A binder for this site has to cover small islands of hydrocarbon on a helical surface crowded with acidic side chains. Burying leucine, valine and alanine is generally favorable, but burying a carboxylate costs energy unless a partner replaces the water it loses. The target is an HTH merR-type domain-containing protein from Actinomycetes, and the binder is a nanobody. All structures and binding effects here are predicted rather than measured, and they could be mistaken.

Target sequence: MTTETLERDLTVSEVAEGAEVSISAVRFYEKHGLVSASRTSGNQRRFDRAAPCRIRVARVAQRIGMTVGEIRELLALLPEGEAPQPEHWVALYDAILDEGQRRVRILQRAMSDIMTGGKLCEVPVNDAEPTPRRVVPAR

Starting nanobody: QVQLQESGGGLVQPGGSLRLSCAASGFTSSIVLTRWYRQAPGEEREFVAFILISDGKTNYADSVKGRFTISRDNGKNTLYLQMNSLKPEDTAVYFCVAVTRLAQRSWGQGTQVTVSS

This is the structural model for those sequences.
């Protein structure tokens, strides 16, 4: 069995660069438990080399609408303190793709409802009176 | 190259239990995780649970946590879903899915679970 212990040697800046996010985004993900840091004797954050990939996964999952809590549970499948194996990434990718495809189908249904008989709202038909402040988002 | 066959579905009263089985055959060494999904009439397929082959870690949909348990028998290439405290909203066709190292999915044909008084 080959199990690699992940060293915690990446700085916040290196994680941000590797994940292509701001430093504040890295801190957000740490605060919410999606990546973990230890502290050096100089009180500097250090992350393992899996941290950029964890953030990349989290960003994609957030973009399809998964909550931070859902993403945290999913990332908890990754081994602690060890390099993730390909099967761990396959499981994460599979779950994210599945949820994304489900949400696409839901959106397509909603758009179809607009086109075939459902209106999001109706505009009042009285020409002389102000329109209620209900607004349908424009695209 | 992976073939899956579900069994164990049926009619059960609310609060009851069922155990679903999914037997895998063919090129089973390529499987890295297995999942259960369900689909009620007129609804989208819904994730239920998965299990990793290598270390047995599991994940569950919020709607079934604490009530359903996914497991497998390594020696027989069989996946199980123990369903307890069943509710009418659990009524669906349940599918098992094998996911290979190349992220390819093989689906079973499904087994009907009906929770009704």
């Amino acid at each position: 069995m080959t199990t690699e212990t992940l060293e915690r040697d990446l700085t916040v800046s290196e994680v941000a660069e590797g994940a292509e996010v701001s430093i504040s985004a890295v801190r957000f993900y740490e605060k919410h438990g999606l990546v973990s840091a230890s502290r050096t004797s100089g009180n500097q954050r250090r992350f393992d080399r899996a941290a950029p990939c964890r953030i990349r996964v989290a960003r994609v999952a957030q973009r399809i609408g998964m909550t931070v809590g859902e993403i945290r549970e999913l990332l908890a499948l990754l081994p602690e303190g060890e390099a993730p194996q390909p099967e761990h990434w396959v499981a994460l990718y599979d779950a994210i793709l599945d949820e994304g495809q489900r949400r696409v189908r839901i959106l397509q249904r909603a758009m179809s409802d607009i086109m075939t008989g459902g209106k999001l709202c109706e505009v009042p038909v009285n020409d002389a009176e102000p329109t209620p402040r209900r607004v349908v988002p424009a695209r | 190259q992976v073939q899956l066959q579900e069994s164990g579905g049926g009619l059960v009263q609310p609060g009851g239990s069922l155990r679903l089985s999914c037997a895998a055959s063919g090129f089973t060494s390529s499987i890295v995780l297995t999942r259960w999904y369900r689909q009620a009439p007129g609804e989208e397929r819904e994730f239920v649970a998965f299990i990793l082959i290598s270390d047995g870690k599991t994940n569950y949909a919020d709607s079934v946590k604490g009530r359903f348990t996914i497991s497998r028998d390594n020696g027989k290439n069989t996946l199980y879903l123990q369903m307890n405290s069943l509710k009418p909203e659990d009524t669906a066709v349940y599918f098992c899915v094998a996911v290979t190292r190349l992220a390819q999915r093989s689906w079973g044909q499904g087994t009907q679970v009906t929770v009704s008084s």

Residues are numbered sequentially along each chain, not by an antibody scheme. In the starting model, the binder's Val32, Leu33 and Phe50 touch the target's Val90, Ala91 and Leu77, respectively. The binder's Arg35, Tyr37 and Arg105 face the target's Asp94 and Asp98, while its Asp55 hydrogen-bonds to the target's His88. Each round changes the parent, meaning the best design so far, and substitutions are always in the binder.

Under the first substitution, Ala103 to Leu in CDR3, predicted affinity holds steady. The alanine only grazes the target's Val90, whereas leucine rests against Val90, Tyr93 and Asp94. Elsewhere, the binder's Lys65 loses its salt bridge to the target's Glu73, which may offset the added contact. The parent stays.

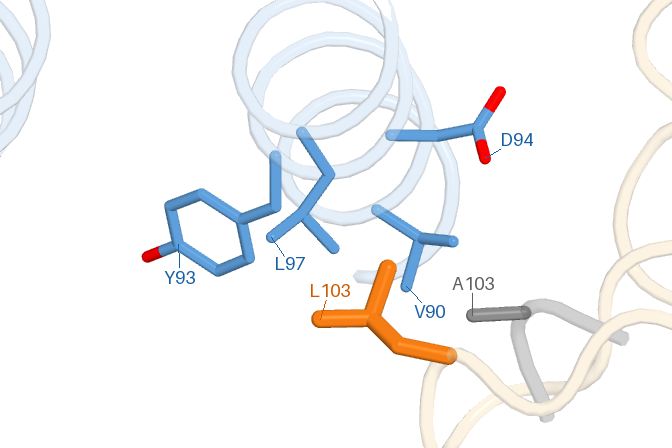
Ala103 to Leu, with the old side chain in gray, the new one in orange, and the target's Val90, Tyr93, Asp94 and Leu97 in blue. Only one of the repeated predictions is pictured each time, with dashes for its possible hydrogen bonds; the text follows the consensus of the predictions, so the two can differ.

The computed outcome for Arg105 to Gly, also in CDR3, is a large loss. The arginine forms salt bridges with the target's Asp94 and Asp98, and without it the nanobody cannot be placed with confidence. Glycine removes the charge and loosens the backbone, and either could contribute. Arginine is retained.

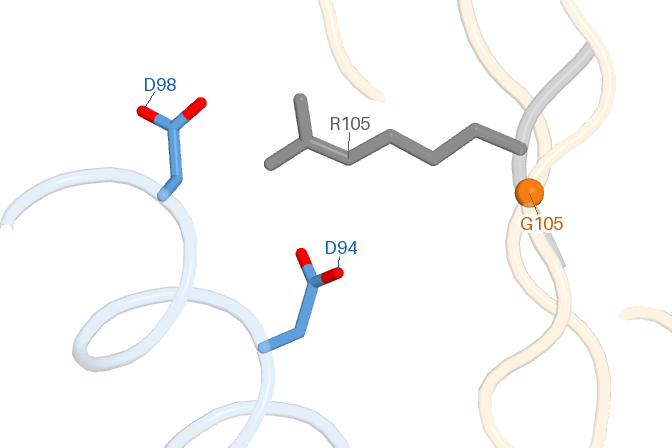
Arg105 to Gly beside the target's Asp94 and Asp98.

With Phe50 to Met and Ser54 to Gly, both in CDR2, the modelled interface becomes stronger. Methionine lies against the target's Leu77, as phenylalanine did, and glycine gives up the serine's slight contact with the target's Glu87. A flexible methionine might fit more comfortably, but the contacts do not explain the gain or assign it to either substitution. Both enter the parent.

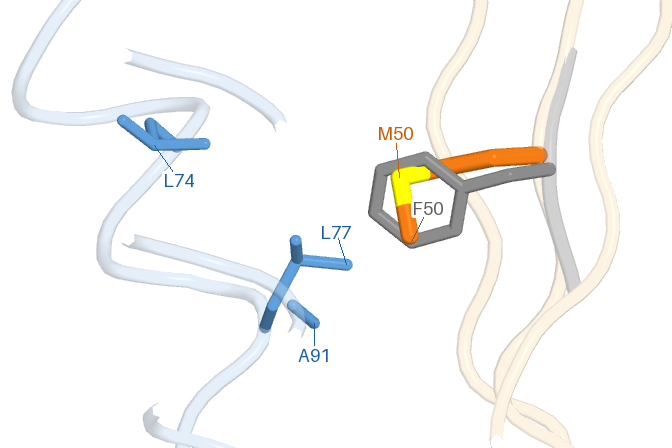
Phe50 to Met near the target's Leu74, Leu77 and Ala91.

When Val32 to Arg in CDR1 and Lys57 to Trp in CDR2 are introduced, predicted binding is greatly weakened. Val32 sits against the target's Glu87 and Val90. Lys57 lies along the target's Leu77 and hydrogen-bonds to the backbone of Ala76 and Leu78. The variant has no reliable pose, so charge beside a valine and bulk in place of a flexible donor both remain suspects. Neither is kept.

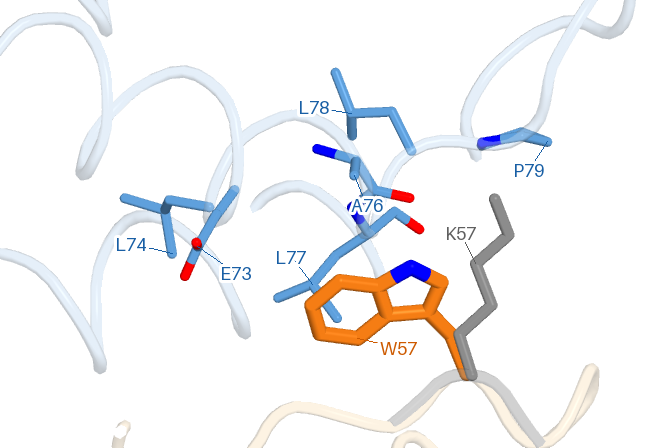
Lys57 to Trp, laid onto the parent's pose, near the target's Ala76, Leu77, Leu78 and Pro79.

For Arg105 to Glu, the prediction is a probable severe impairment. A carboxylate replaces the cation that paired with the target's Asp94 and Asp98, and no convincing complex emerges. Repulsion is plausible, but uncharged glycine also fares badly, so the simpler inference is that the arginine's own interactions matter. The parent is unchanged.

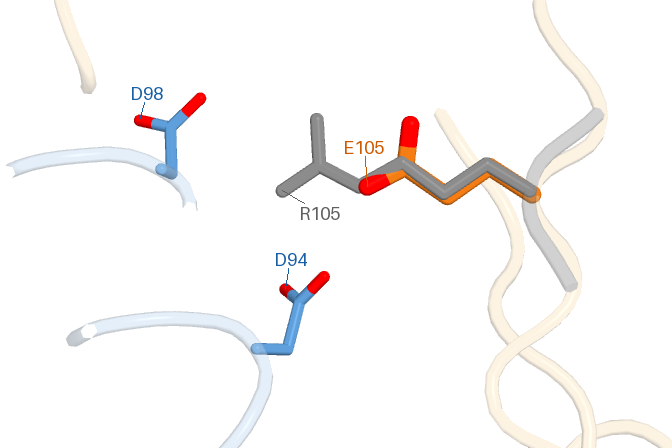
Arg105 to Glu beside the target's Asp94 and Asp98.

The combination of Arg35 to Asn, Met50 to Glu, Leu52 to His and Ala103 to His is likely very detrimental to binding. It removes the CDR1 salt bridge to the target's Asp94 and puts an acid where methionine met the target's Leu77. The histidines replace residues that only brush the target. With no trustworthy pose, the blame cannot be divided, and the set is dropped.

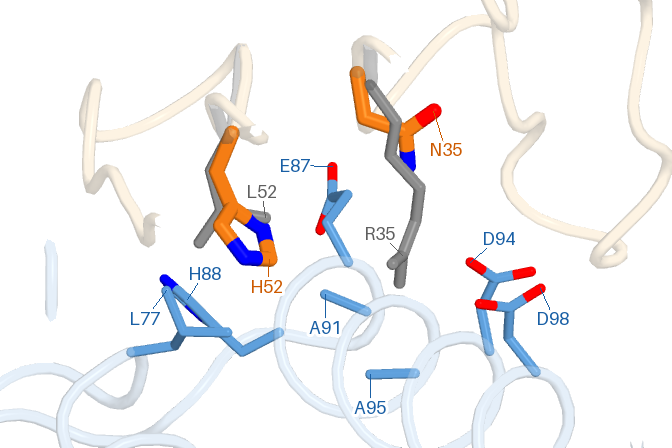
Arg35 to Asn and Leu52 to His, laid onto the parent's pose, near the target's Leu77, His88, Ala91 and Asp94.

Under Lys57 to Arg, expected affinity stays about level. Arginine keeps the contact with the target's Leu77 and the hydrogen bond to Ala76's backbone, but loses the bond to Leu78. The binder's Asp55 gains a backbone hydrogen bond with the target's Glu87. Either long, basic side chain seems able to serve here, and lysine stays.

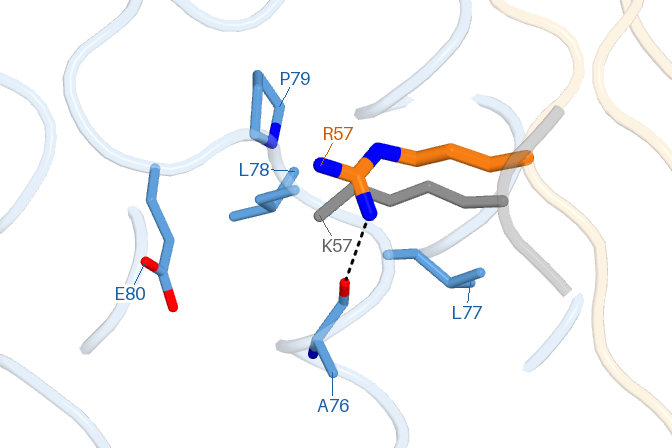
Lys57 to Arg along the target's Ala76 to Glu80.

Against the parent, the predicted outcome for Arg35 to Lys is a gain. Lysine preserves the salt bridge to the target's Asp94, and the binder's Leu52 now settles against the target's Leu77. A more compact charged group may let the surfaces fit better while still compensating the acid. Lys35 is carried forward.

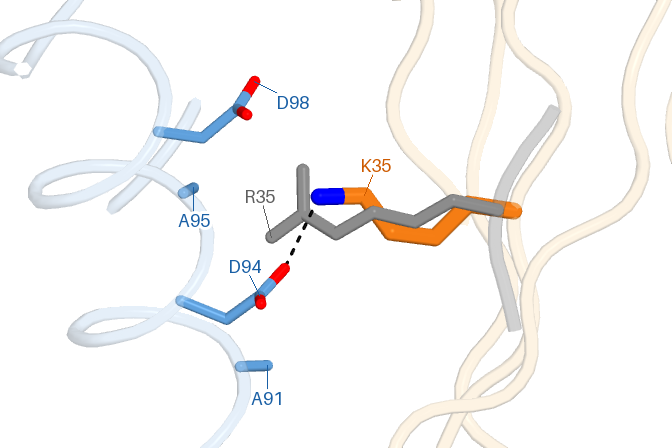
Arg35 to Lys near the target's Ala91, Asp94, Ala95 and Asp98.

With Leu52 to Asn and Asn59 to Ser in CDR2, the computed interface becomes much weaker. Leu52 covers the target's Leu77 in the parent, while Asn59 only skims Glu73, Leu74 and Leu77. Replacing hydrocarbon with a polar amide is a plausible cause, but the variant's placement is uncertain and neither substitution is isolated. Both are discarded.

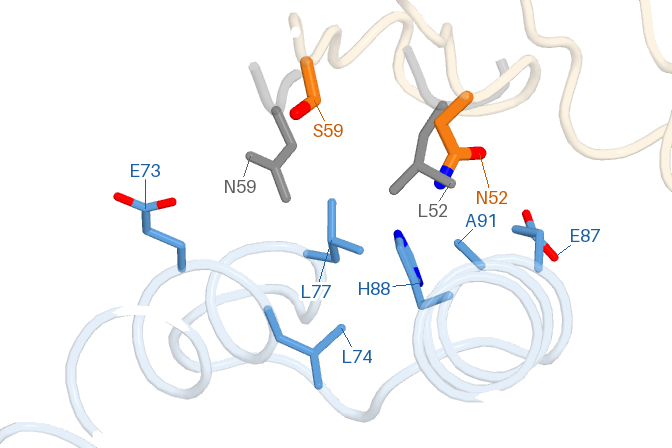
Leu52 to Asn and Asn59 to Ser near the target's Glu73, Leu74, Leu77 and His88.

When Lys35 to Gln, Leu52 to Ile, Asn59 to Asp and Val99 to Ile are introduced together, modelled binding is sharply weakened. Glutamine cannot form a salt bridge with the target's Asp94, and the new aspartate would lie near the target's Glu73. The isoleucines reshape side chains that touched the target's Leu77 and Asp94. No dependable pose results and the parent stays. This is again a set that neutralizes position 35, which is suggestive without being proof.

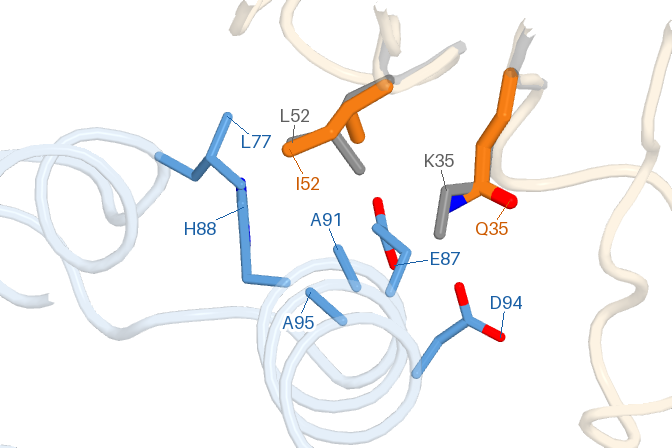
Leu52 to Ile and Lys35 to Gln, laid onto the parent's pose, near the target's Leu77, Ala91 and Asp94.

Lys57 to Arg, now tried alongside Lys35, is a probable wash for binding. Arginine still lies against the target's Leu77 and hydrogen-bonds to that residue's backbone in place of Ala76 and Leu78. This stretch appears to offer interchangeable partners for a flexible donor. The parent keeps lysine.

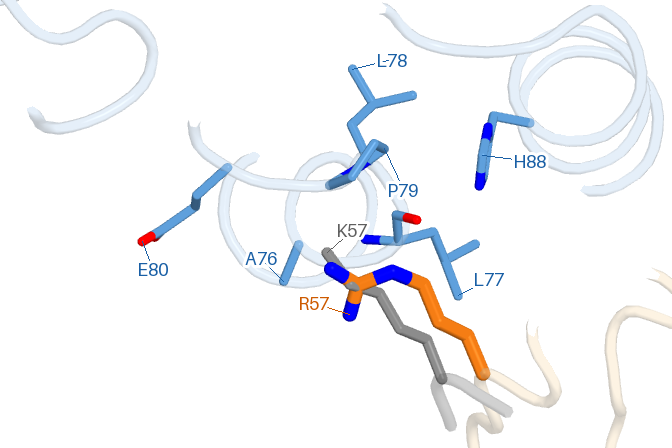
Lys57 to Arg near the target's Ala76 to Glu80 and His88.

Leu52 to Phe with Arg101 to His is likely neutral for binding. The phenyl ring meets the target's Glu87, His88 and Ala91 instead of Leu77, which the binder's Asn59 now touches. Position 101, in CDR3, only grazes the target's Val90 either way. Meanwhile, the binder's Asp55 loses its bond to His88, and its Lys57 lets go of Leu77 and Leu78. The exchanges seem to cancel, and the pair is not adopted.

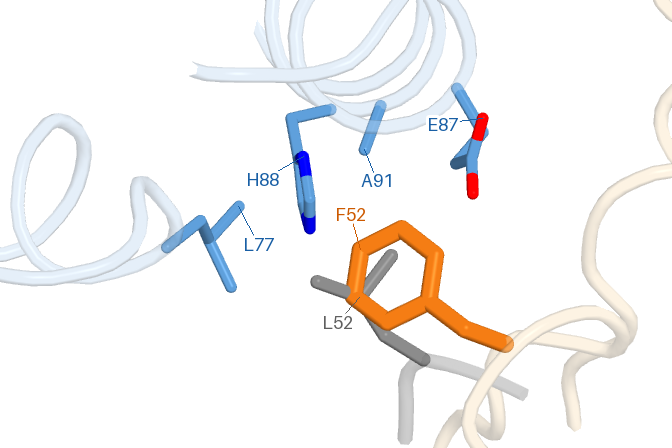
Leu52 to Phe among the target's Leu77, Glu87, His88 and Ala91.

Under Val32 to Met, predicted affinity barely moves. Methionine touches the same target residues as valine, Glu87 and Val90. The binder's Leu52 shifts from the target's Leu77 to Glu87, with which its Ile53 and Gly54 gain backbone hydrogen bonds. The binder's Lys57 loses its bond to the target's Leu78, and an unfavorable approach between the binder's Asp62 and the target's Glu73 disappears. The rearrangement brings no clear benefit, so valine stays.

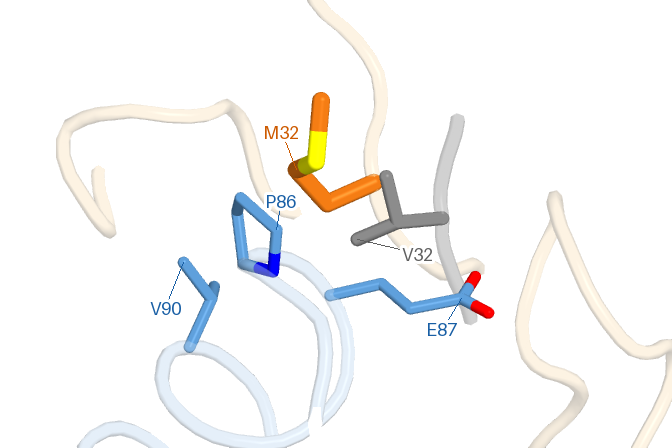
Val32 to Met beside the target's Pro86, Glu87 and Val90.

The modelled outcome for Leu33 to Phe, Ile53 to Val, Lys57 to Arg and Thr58 to Phe together is a gain. Phe33 extends the leucine's coverage of the target's Val90 and Ala91 to Asp94. Arg57 bonds to the backbone of the target's Ala76 and stretches along Leu77, Leu78 and Pro79. Positions 53 and 58 make little or no contact, before or after.

Elsewhere, the binder's Lys35 adds a salt bridge to the target's Asp98, and its Leu52 moves from Leu77 to His88 and Ala91. The binder's Glu44 and Val99 lose contacts with the target's Arg109 and Asp94, respectively. Broader packing and better charge pairing may explain the gain, but no single substitution can be credited. All four enter the parent.

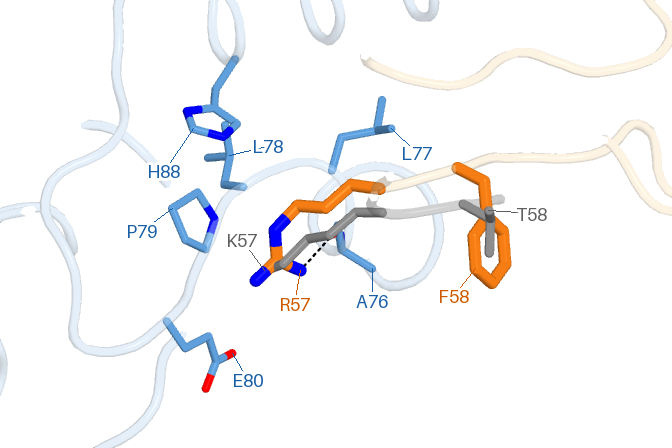
Lys57 to Arg and Thr58 to Phe near the target's Ala76 to Glu80 and His88.

With Phe33 to Leu and Leu52 to Ile, the interface is expected to be neither stronger nor weaker. Leu33 gives up the target's Val90, which the binder's Val32 picks up, and Ile52 adds the target's Glu87 to its contacts with His88 and Ala91. The binder's Arg105 replaces Lys35 as the partner of the target's Asp98, while its Met50 and Arg57 each lose some packing. Neighbors seem able to cover for one another, suggesting that the ring at position 33 is dispensable. The parent is retained.

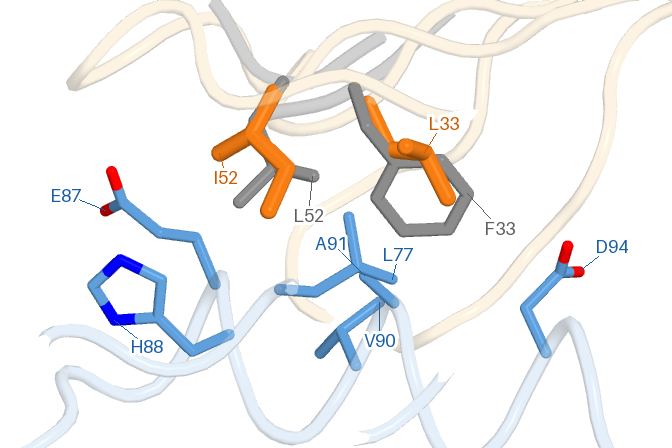
Leu52 to Ile and Phe33 to Leu near the target's Glu87, His88, Val90, Ala91 and Asp94.

When Met50 to Phe, Gly54 to Ser, Arg57 to Lys and Arg101 to Ser are introduced, computed binding is greatly weakened. Phe50 keeps methionine's contacts with the target's Leu77 and Ala91, and Ser54 only brushes Glu87. Lys57 bonds to the target's backbone but no longer lies against Leu78 and Pro79. Ser101 forfeits a salt bridge that Arg101 makes with the target's Glu87 in this parent. The binder's Leu52 also leaves His88 and Ala91, although its Arg105 regains Asp98. The losses may add up, and none of the set is kept.

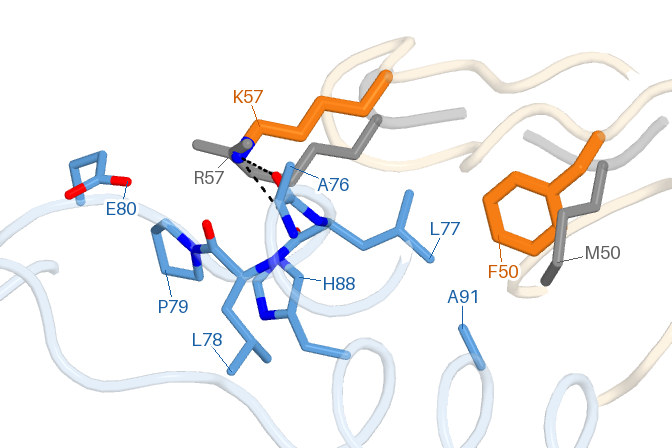
Arg57 to Lys and Met50 to Phe near the target's Ala76, Leu77, Leu78, Pro79 and Ala91.

Val32 to Met, tried on the current parent, is a probable improvement in binding. Here valine touches only the target's Glu87, and the longer methionine reaches Val90 as well. When this substitution was neutral, valine already touched both, which may explain the difference. Methionine is kept.

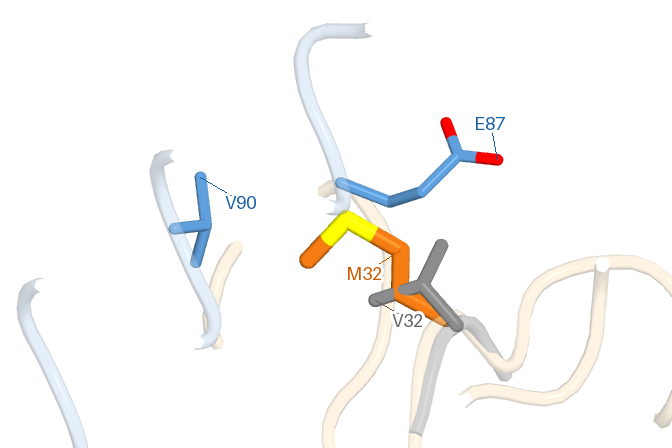
Val32 to Met beside the target's Glu87 and Val90.

That last variant is the best design overall, with a confidently modelled interface and predicted binding far better than the starting nanobody's.

Final nanobody: QVQLQESGGGLVQPGGSLRLSCAASGFTSSIMFTKWYRQAPGEEREFVAMILVGDGRFNYADSVKGRFTISRDNGKNTLYLQMNSLKPEDTAVYFCVAVTRLAQRSWGQGTQVTVSS

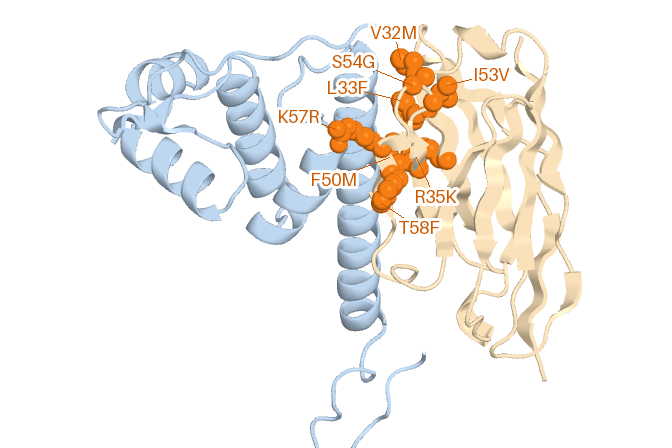
The final complex, with the target in pale blue, the binder in pale orange and side chains that differ from the start as orange spheres.

The predictions favor positive charge facing the target's Asp94 and Asp98, supplied by arginine at binder position 105 and lysine, in preference to arginine, at 35. The binder's Tyr37 adds a hydrogen bond to Asp98. They also favor nonpolar side chains at binder positions 32, 33, 50 and 52, covering the target's surface from Glu87 to Ala91 with some latitude in shape. Binder position 57 suits a long, basic donor that can lie along the target's Leu77 and reach the nearby backbone.

Around this core, the binder's Asp55, Glu44 and Lys65 pair with the target's His88, Arg105 and Glu73, respectively, though none is varied directly. The binder's Asp62 remains unfavorably close to the target's Glu70 and Glu73. The clearest thing to avoid, by these predictions, is removing or reversing the charge of the binder's Arg105. Less certainly, because the evidence comes from combined substitutions, they disfavor a neutral residue at 35, tryptophan at 57, and polar or charged side chains at 32, 50 and 52.